# Side-chain swaps in a nanobody against a DUF3006 protein

The starting design is a 124-residue nanobody modelled against a DUF3006 domain-containing protein from Eubacteriales. It sits along a target helix and the loop that follows, while CDR1 and CDR3 also reach the target's strands.

Target sequence: MIVVVDRFEGKFAVIEFPDRTTKDVPLDNLPSSLKPGDCLLFDDGKYSVAPEETEKRKAIIRDMMKSMWSDK

Starting nanobody: QVQLQESGGGLVQAGESLRLSCAASGGITLRHVMGWFRQAPGKEREFVASIFSLREIIYAMDFVKGRFTISRDNSKNTLYLQMNSLKPEDTAVYYCAARYIDVLRLTASPISYWGQGTQVTVSS

Structure prediction before any mutation:
């Protein structure tokens, strides 16, 4: 599943899951050089980088940031 | 209750600068996109720029690129618009807005929050 880095707290990253819950994950269990908003692949208890998914989602969000204000 | 309070508007001469502020309260977080809009007399409300601090993403319209800078101080929960090299065409009421975005589902909530606006008048 795809999860996202919310923020860093000391030696932990706060990871957001699709059900909107968060988990504090030790940095030792995570890839290096993560930033808030980076996507990770969470599979079988392991976190790996998802750079193509990260950039794809950033592009989608950036396009939304103009149009998302339209009344429905 | 969400509140957005703009300040910093006023009367300036062309070529001068202004900095607008928008103080956010009542549940606005890093998961909200915040933005600036403007509305000149007799015109439709116009998107200027927005910022999403969680992903460090900024979207700004071409007509303000290089002149206006959007920023957000998350510790003060305050949105800024630095407006340089102002032109008479920039005369408008400037509005602050906020809207939640779900970064995993790539959806925005149906509710947008708006401030009351602050007047910017640029004389030639």
């Amino acid at each position: 599943m795809i999860v996202v880095v919310d923020r860093f707290e000391g030696k932990f990253a706060v990871i957001e899951f699709p059900d909107r819950t968060t988990k504090d994950v030790p940095l030792d269990n995570l890839p290096s050089s993560l930033k808030p908003g980076d996507c990770l692949l969470f599979d079988d208890g392991k976190y790996s980088v998802a750079p193509e998914e990260t950039e794809k989602r950033k592009a989608i969000i950036r396009d939304m940031m103009k149009s998302m204000w339209s009344d429905k | 209750q969400v509140q957005l309070q703009e300040s910093g508007g006023g009367l300036v001469q062309a070529g001068e600068s202004l900095r607008l502020s928008c103080a956010a309260s009542g549940g606005i977080t890093l998961r909200h996109v915040m933005g600036w809009f403007r509305q000149a007399p007799g015109k439709e409300r116009e998107f200027v720029a927005s910022i999403f601090s969680l992903r460090e993403i900024i979207y700004a319209m071409d007509f303000v690129k290089g002149r206006f800078t959007i920023s957000r101080d998350n510790s003060k929960n305050t949105l800024y618009l630095q407006m340089n090299s102002l032109k008479p065409e920039d005369t408008a009421v400037y509005y602050c807005a906020a809207r939640y975005i779900d970064v995993l589902r790539l959806t925005a909530s149906p509710i947008s929050y708006w401030g009351q606006g602050t007047q910017v008048t640029v004389s030639s």

Numbering runs sequentially along each chain and follows no antibody scheme. Binder F52, I57, I101 and L106 cover a hydrophobic stretch made of target I60, I61, M65 and M68, and binder V33, F37, F47, A97 and R99 gather around target W69. Binder L104 rests on the strands, where binder R31 forms salt bridges with target D6 and E16.

All structures and binding effects here are computed, and none has been measured. Each mutant is made from the best design so far, called the incumbent.

## R105K and L106K

With R105K and L106K in CDR3, the mutant scores below the starting design. Binder R105 originally hydrogen-bonds to the backbone of target P18, and L106 lies against target R57, I60 and I61. The mutant cannot be placed reliably, so its contacts are unknown, but lysine at 106 is plausibly a poor partner for two isoleucines and an arginine.

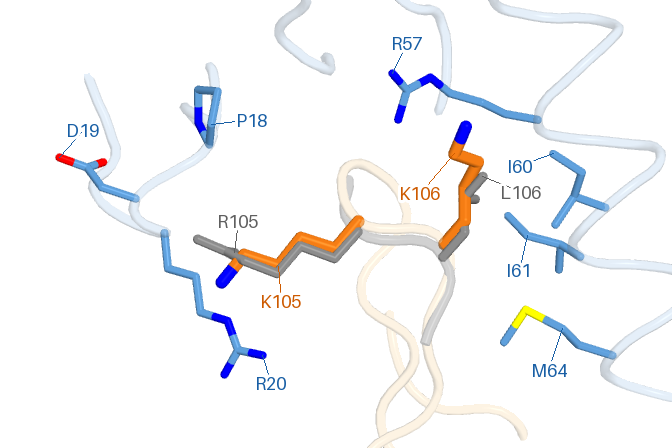
R105K and L106K, with old side chains gray, new ones orange and target residues, including P18, R57, I60 and I61, blue. Each close-up shows one of several predicted models, with close polar atoms joined by dashes; a bond that most other predictions lack is treated as absent in the text.

## D102H and L106W

The pair D102H and L106W is predicted to destabilize the complex. Histidine removes the negative charge that pairs with target R20, and tryptophan may be too bulky for the leucine's place on the helix. No trustworthy model of the mutant complex emerges to test either idea.

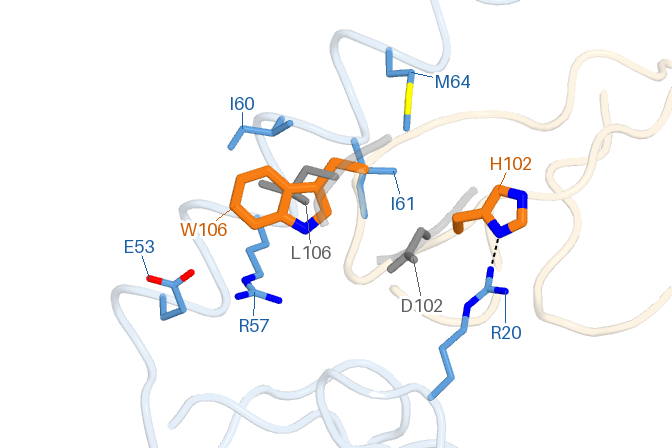
D102H and L106W beside target R20, R57, I60 and I61.

## I58G

I58G in CDR2 leaves the score essentially unchanged. The isoleucine only grazes target M65, and the glycine only grazes target R62, so there seems to be little contact to lose.

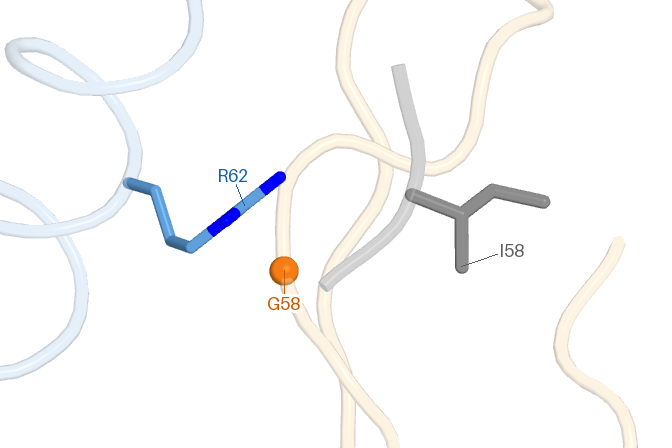
I58G near target R62, with the old binder superimposed on the new pose.

## Y59A

The Y59A mutant scores level with the starting design, which remains the incumbent. This CDR2 tyrosine leans on target R62 and K66, whereas alanine meets M65 and K66. The aromatic ring appears dispensable.

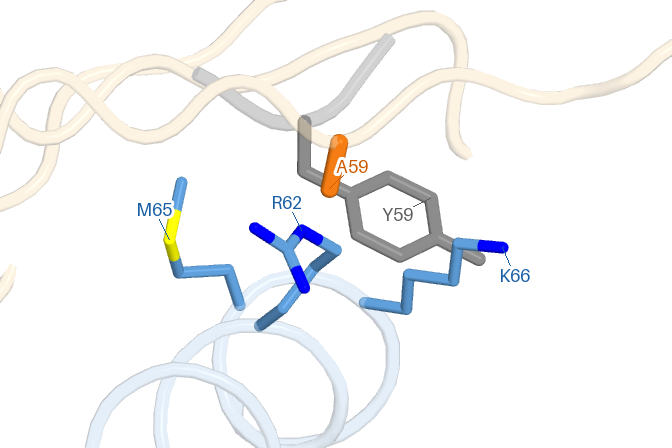
Y59A against target R62, M65 and K66.

## G35T and S112E

The modelled interface improves with G35T in CDR1 and S112E in CDR3. Both original residues scarcely reach target W69, and both replacements pack against it, although binder V33 and F47 lose their contacts there. Binder E112 also hydrogen-bonds to the side chain and backbone of target S70.

Threonine probably fills space that glycine leaves empty, while glutamate offers longer reach than serine. Their shares cannot be separated, and both swaps enter the incumbent.

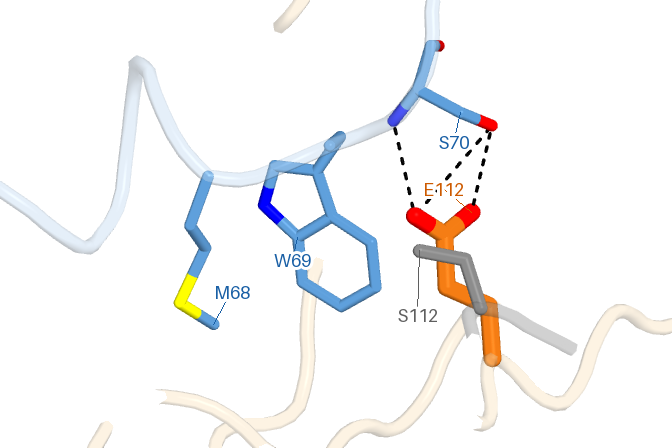
S112E beside target M68, W69 and S70.

## R55Y and A98F

Adding R55Y and A98F gives a mutant predicted to bind more tightly, and both swaps are carried forward. In CDR2, R55 forms a salt bridge with target D38 but lies near the positive charge of target K58. Tyrosine gives up that bridge, hydrogen-bonds to the backbone of target G37, and extends its packing from G37 and K58 to I61. Relief of charge repulsion may contribute.

In CDR3, A98 brushes target W69, while F98 has no consistent target contact, so any effect of that swap is probably indirect.

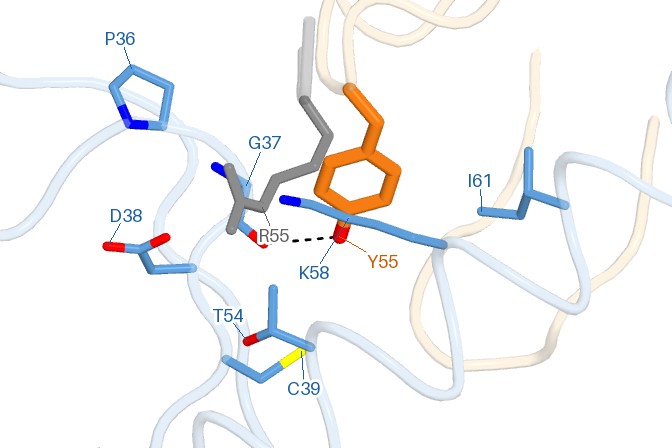
R55Y among target G37, D38, K58 and I61.

## F52Y and L106I

The mutant carrying F52Y and L106I is inferior by the score. Tyrosine retains the phenylalanine's contacts with target I61 and M65 but brings a hydroxyl to a nonpolar surface. Isoleucine, branching closer to the backbone than leucine, keeps target R57 and I60 but loses I61. Binder V33 also parts from target M65. Either added polarity or altered shape could be responsible.

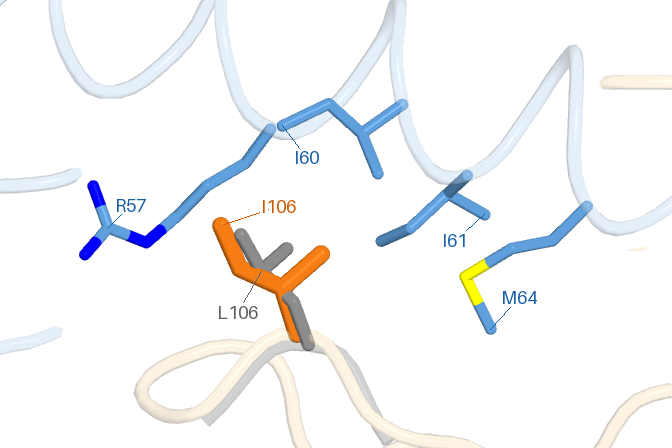
L106I beside target R57, I60, I61 and M64.

## R105K

On its own, R105K makes no appreciable difference to predicted binding and is not kept. Lysine loses the hydrogen bond to target P18, and binder D102 loses its salt bridge with target R20, while binder L104 gains a backbone hydrogen bond to target R57. This tolerance points to L106K as the likelier cause of the first mutant's decline, although the background differs.

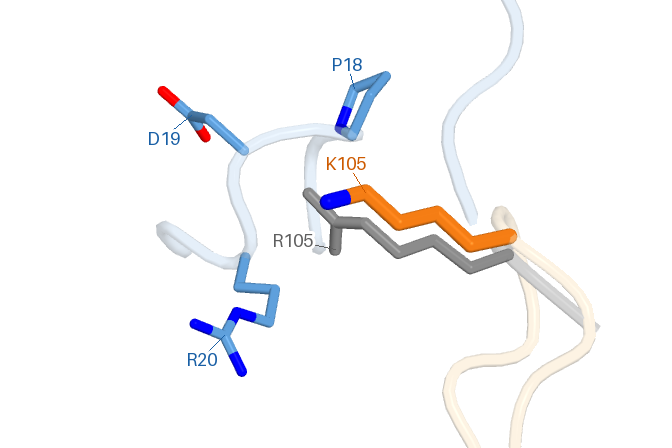
R105K near target P18, D19 and R20.

## Y55R and Y59N

Under Y55R and Y59N, the modelled interface deteriorates. Arginine recovers the salt bridge with target D38, but it again sits near target K58 and lacks tyrosine's hydrogen bond to G37 and packing on I61. At binder position 59, asparagine exchanges contact with target K66 for packing and a hydrogen bond to the backbone at R62. Since alanine is tolerated there, suspicion falls mainly on Y55R.

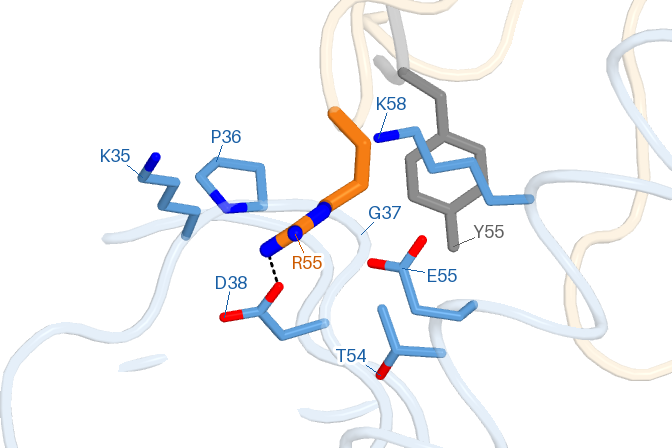
Y55R among target G37, D38 and K58.

## A108M

A108M in CDR3 scores about the same as the incumbent, which stays. Methionine settles onto target M64 and M68, which alanine hardly reaches. Losses elsewhere may offset this: binder V33 leaves target M65, binder F37 leaves target W69, and binder R99 drops its hydrogen bond to the backbone of target M68.

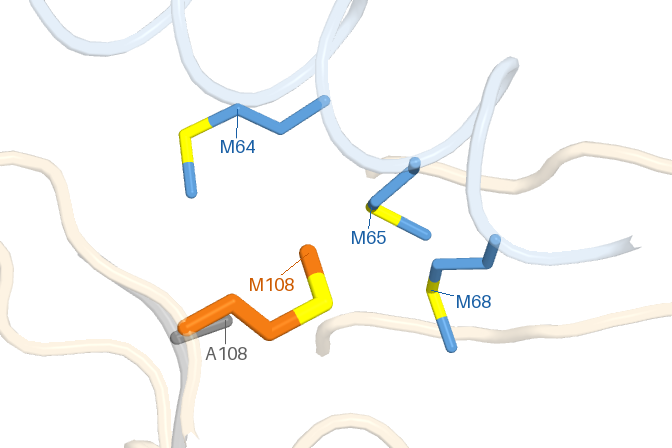
A108M against target M64, M65 and M68.

## L54S and I101L

Together, L54S and I101L yield a nanobody predicted to bind more weakly. Binder L54 covers target P36 and G37, which the small, polar serine only skims. At position 101, leucine meets target I61 and M68 just as isoleucine does. Lost packing at 54 is the simpler explanation, though it is not isolated, and a new hydrogen bond from binder Y100 to target E16 does not rescue the mutant.

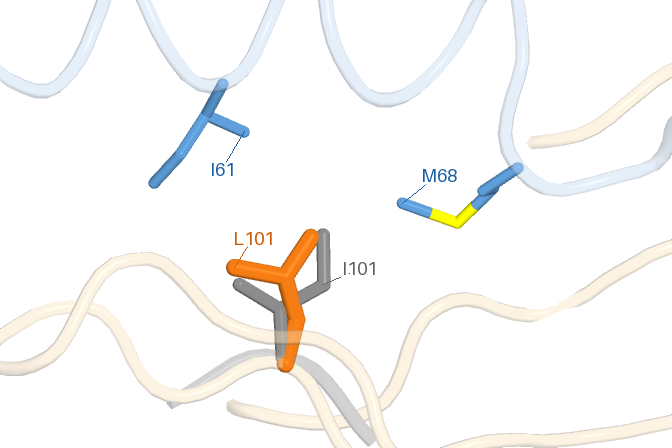
I101L beside target I61 and M68.

## R31E and Y55R

The combination of R31E and Y55R scores far below the incumbent. Binder R31 pairs with target D6 and E16, so glutamate replaces attraction with like charges at close range. Arginine at 55 keeps the hydrogen bond to target G37 this time but loses I61. The charge reversal probably explains why this decline exceeds that of the previous Y55R mutant.

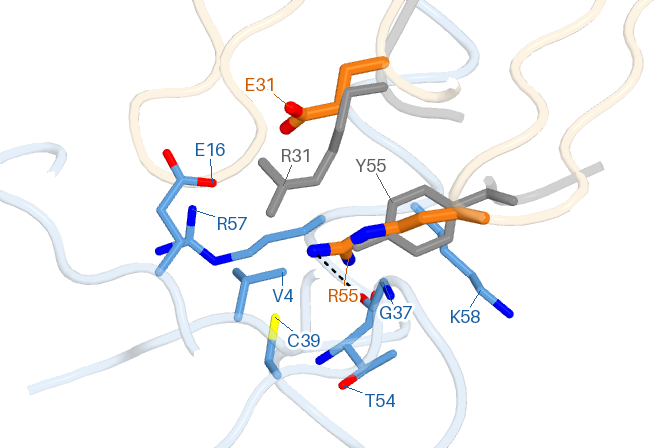
R31E and Y55R with target V4, E16, G37 and K58.

## Y55Q

Predicted stability holds steady with Y55Q, and the incumbent keeps its tyrosine. Glutamine preserves the hydrogen bond to the backbone of target G37 and the packing on G37 and K58, without reaching I61. The ring and its I61 contact thus seem unnecessary. What glutamine and tyrosine share, and arginine lacks, is a neutral side chain beside target K58.

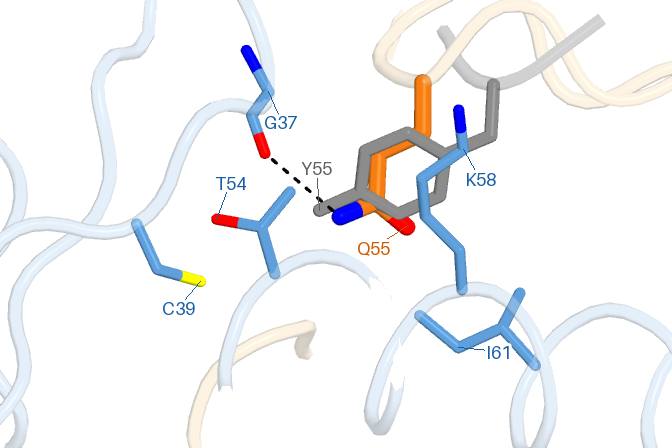
Y55Q among target G37, K58 and I61.

## I51V and I57Q

The CDR2 swaps I51V and I57Q leave the modelled interface about as good as before, and neither is adopted. Either residue at 51 makes only glancing contact with target M65. Glutamine at 57 maintains isoleucine's packing on target R62 and M65 and adds a hydrogen bond to the K58 backbone, with no evident net benefit.

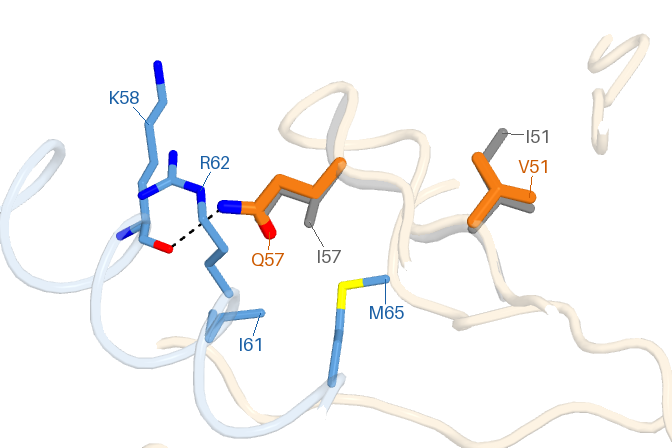
I51V and I57Q beside target K58, I61, R62 and M65.

## Y59E

Y59E ties with the incumbent by the score and is set aside. Tyrosine here contacts target K66, while glutamate lies along R62, M65 and K66. An acid might be expected to suit those basic neighbours, but no salt bridge appears.

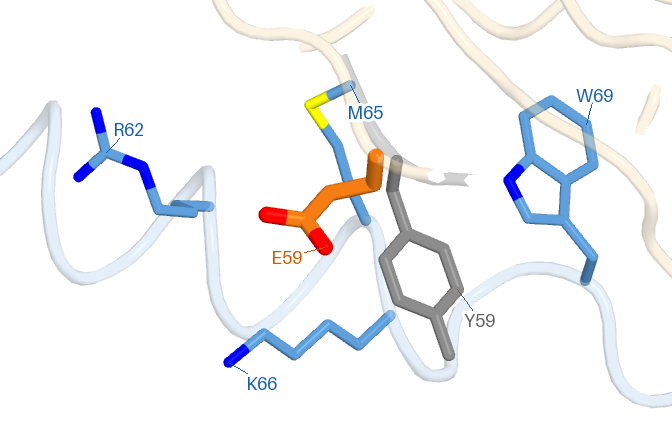
Y59E with target R62, M65, K66 and W69.

## R31I and F52Y

Combining R31I with F52Y is predicted to destabilize the complex. Isoleucine forfeits the salt bridges with target D6 and E16 and makes only faint contacts in return. Tyrosine again stays on target I61 and M65, while neighbouring binder residues 54, 55 and 57 each lose some packing. The missing bridges are a plausible cause, but F52Y also occurs in an earlier inferior mutant and may share responsibility.

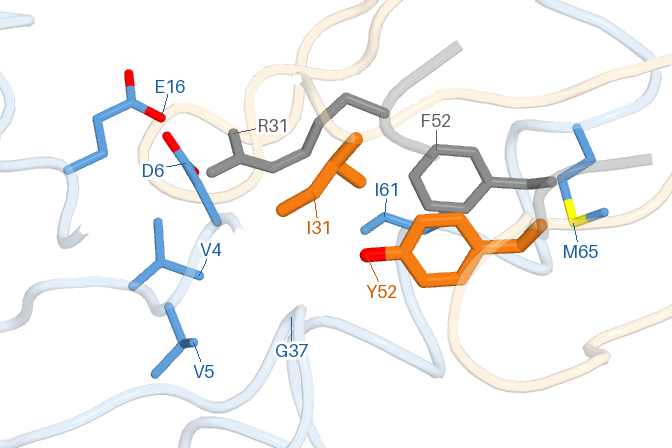
R31I and F52Y with target D6, E16, I61 and M65.

## I111E

The CDR3 mutant I111E is superior by the score and becomes the incumbent. Neither isoleucine nor glutamate makes a lasting target contact, so direct contacts do not explain the gain. Elsewhere, binder R45 gains a hydrogen bond to the backbone of target S70, binder S50 meets target M65, and binder F47 shifts from target W69 to K66. The last two changes also occur in inferior mutants, making them weak explanations.

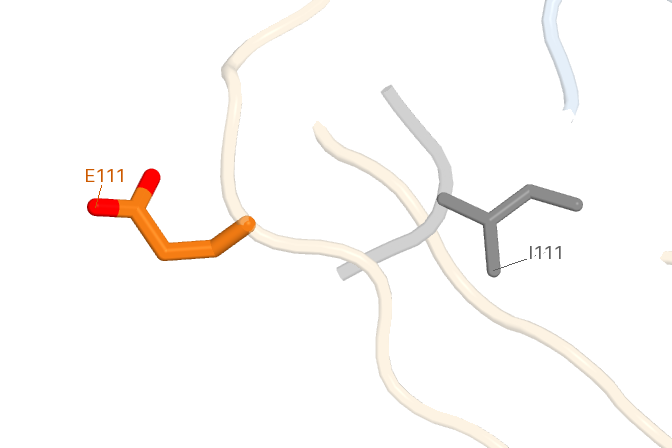
I111E, with the old binder superimposed on the new pose and no target residue near enough to draw.

## V103E and L106R

With V103E and L106R, the nanobody is predicted to bind far more weakly. Binder V103 makes a backbone hydrogen bond to target R57, whereas glutamate forms salt bridges with target R20 and R57 and packs along the helix. Arginine at 106, however, retains only target I60, losing R57 and I61. Binder R31 also loses its bridge to target D6, and binder R45 its bond to target S70. The new ion pairs probably cannot repay the cost of bringing charges onto a largely hydrophobic patch.

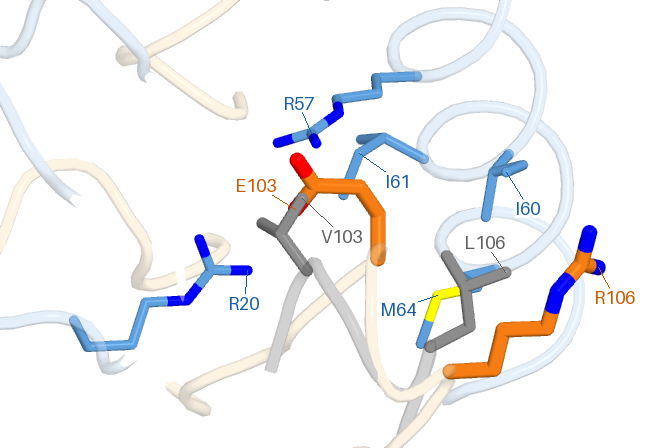
V103E and L106R near target R20, R57, I60 and I61, with the old binder superimposed on the new pose.

## The design with G35T, R55Y, A98F, I111E and S112E

The best design overall carries these five swaps. It scores far above the starting nanobody, and its interface is predicted with confidence.

Final nanobody: QVQLQESGGGLVQAGESLRLSCAASGGITLRHVMTWFRQAPGKEREFVASIFSLYEIIYAMDFVKGRFTISRDNSKNTLYLQMNSLKPEDTAVYYCAFRYIDVLRLTASPEEYWGQGTQVTVSS

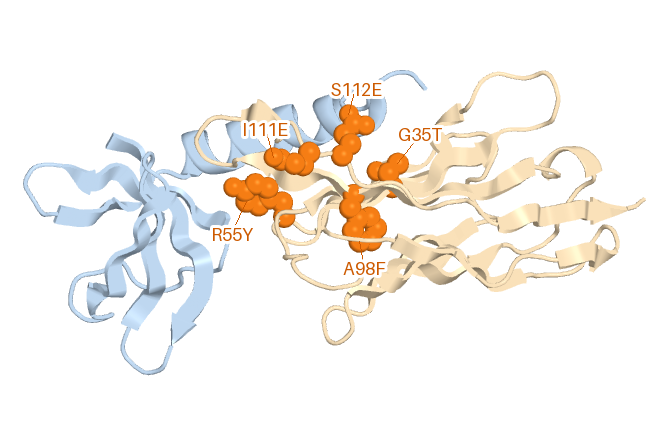
The whole final complex, with the target pale blue, the binder pale orange and side chains that differ from the start as orange spheres.

## What this target wants from a binder

The predictions favor nonpolar cover over target I60, I61, M65 and M68, supplied by binder V33, F52, I101 and L106, with L104 on the strands and L54 on target P36 and G37. Every mutant that replaces L106 or F52 scores below its incumbent, although each carries a second swap. Around target W69 and S70, the favored design combines compact T35 with E112, a longer hydrogen-bond acceptor.

Charge preferences are local. Arginine suits binder position 31, facing target D6 and E16, while a neutral hydrogen-bond donor such as tyrosine or glutamine suits position 55, near target G37 and K58. Glutamate is favored at 111 for reasons the contacts leave unclear. Binder positions 51, 57, 58, 59, 105 and 108 each accept a change with little predicted effect.

The models argue against an acid at binder position 31, arginine at 55, and charged or bulky replacements at 106. They also suggest that an added contact is worth little when it displaces existing ones.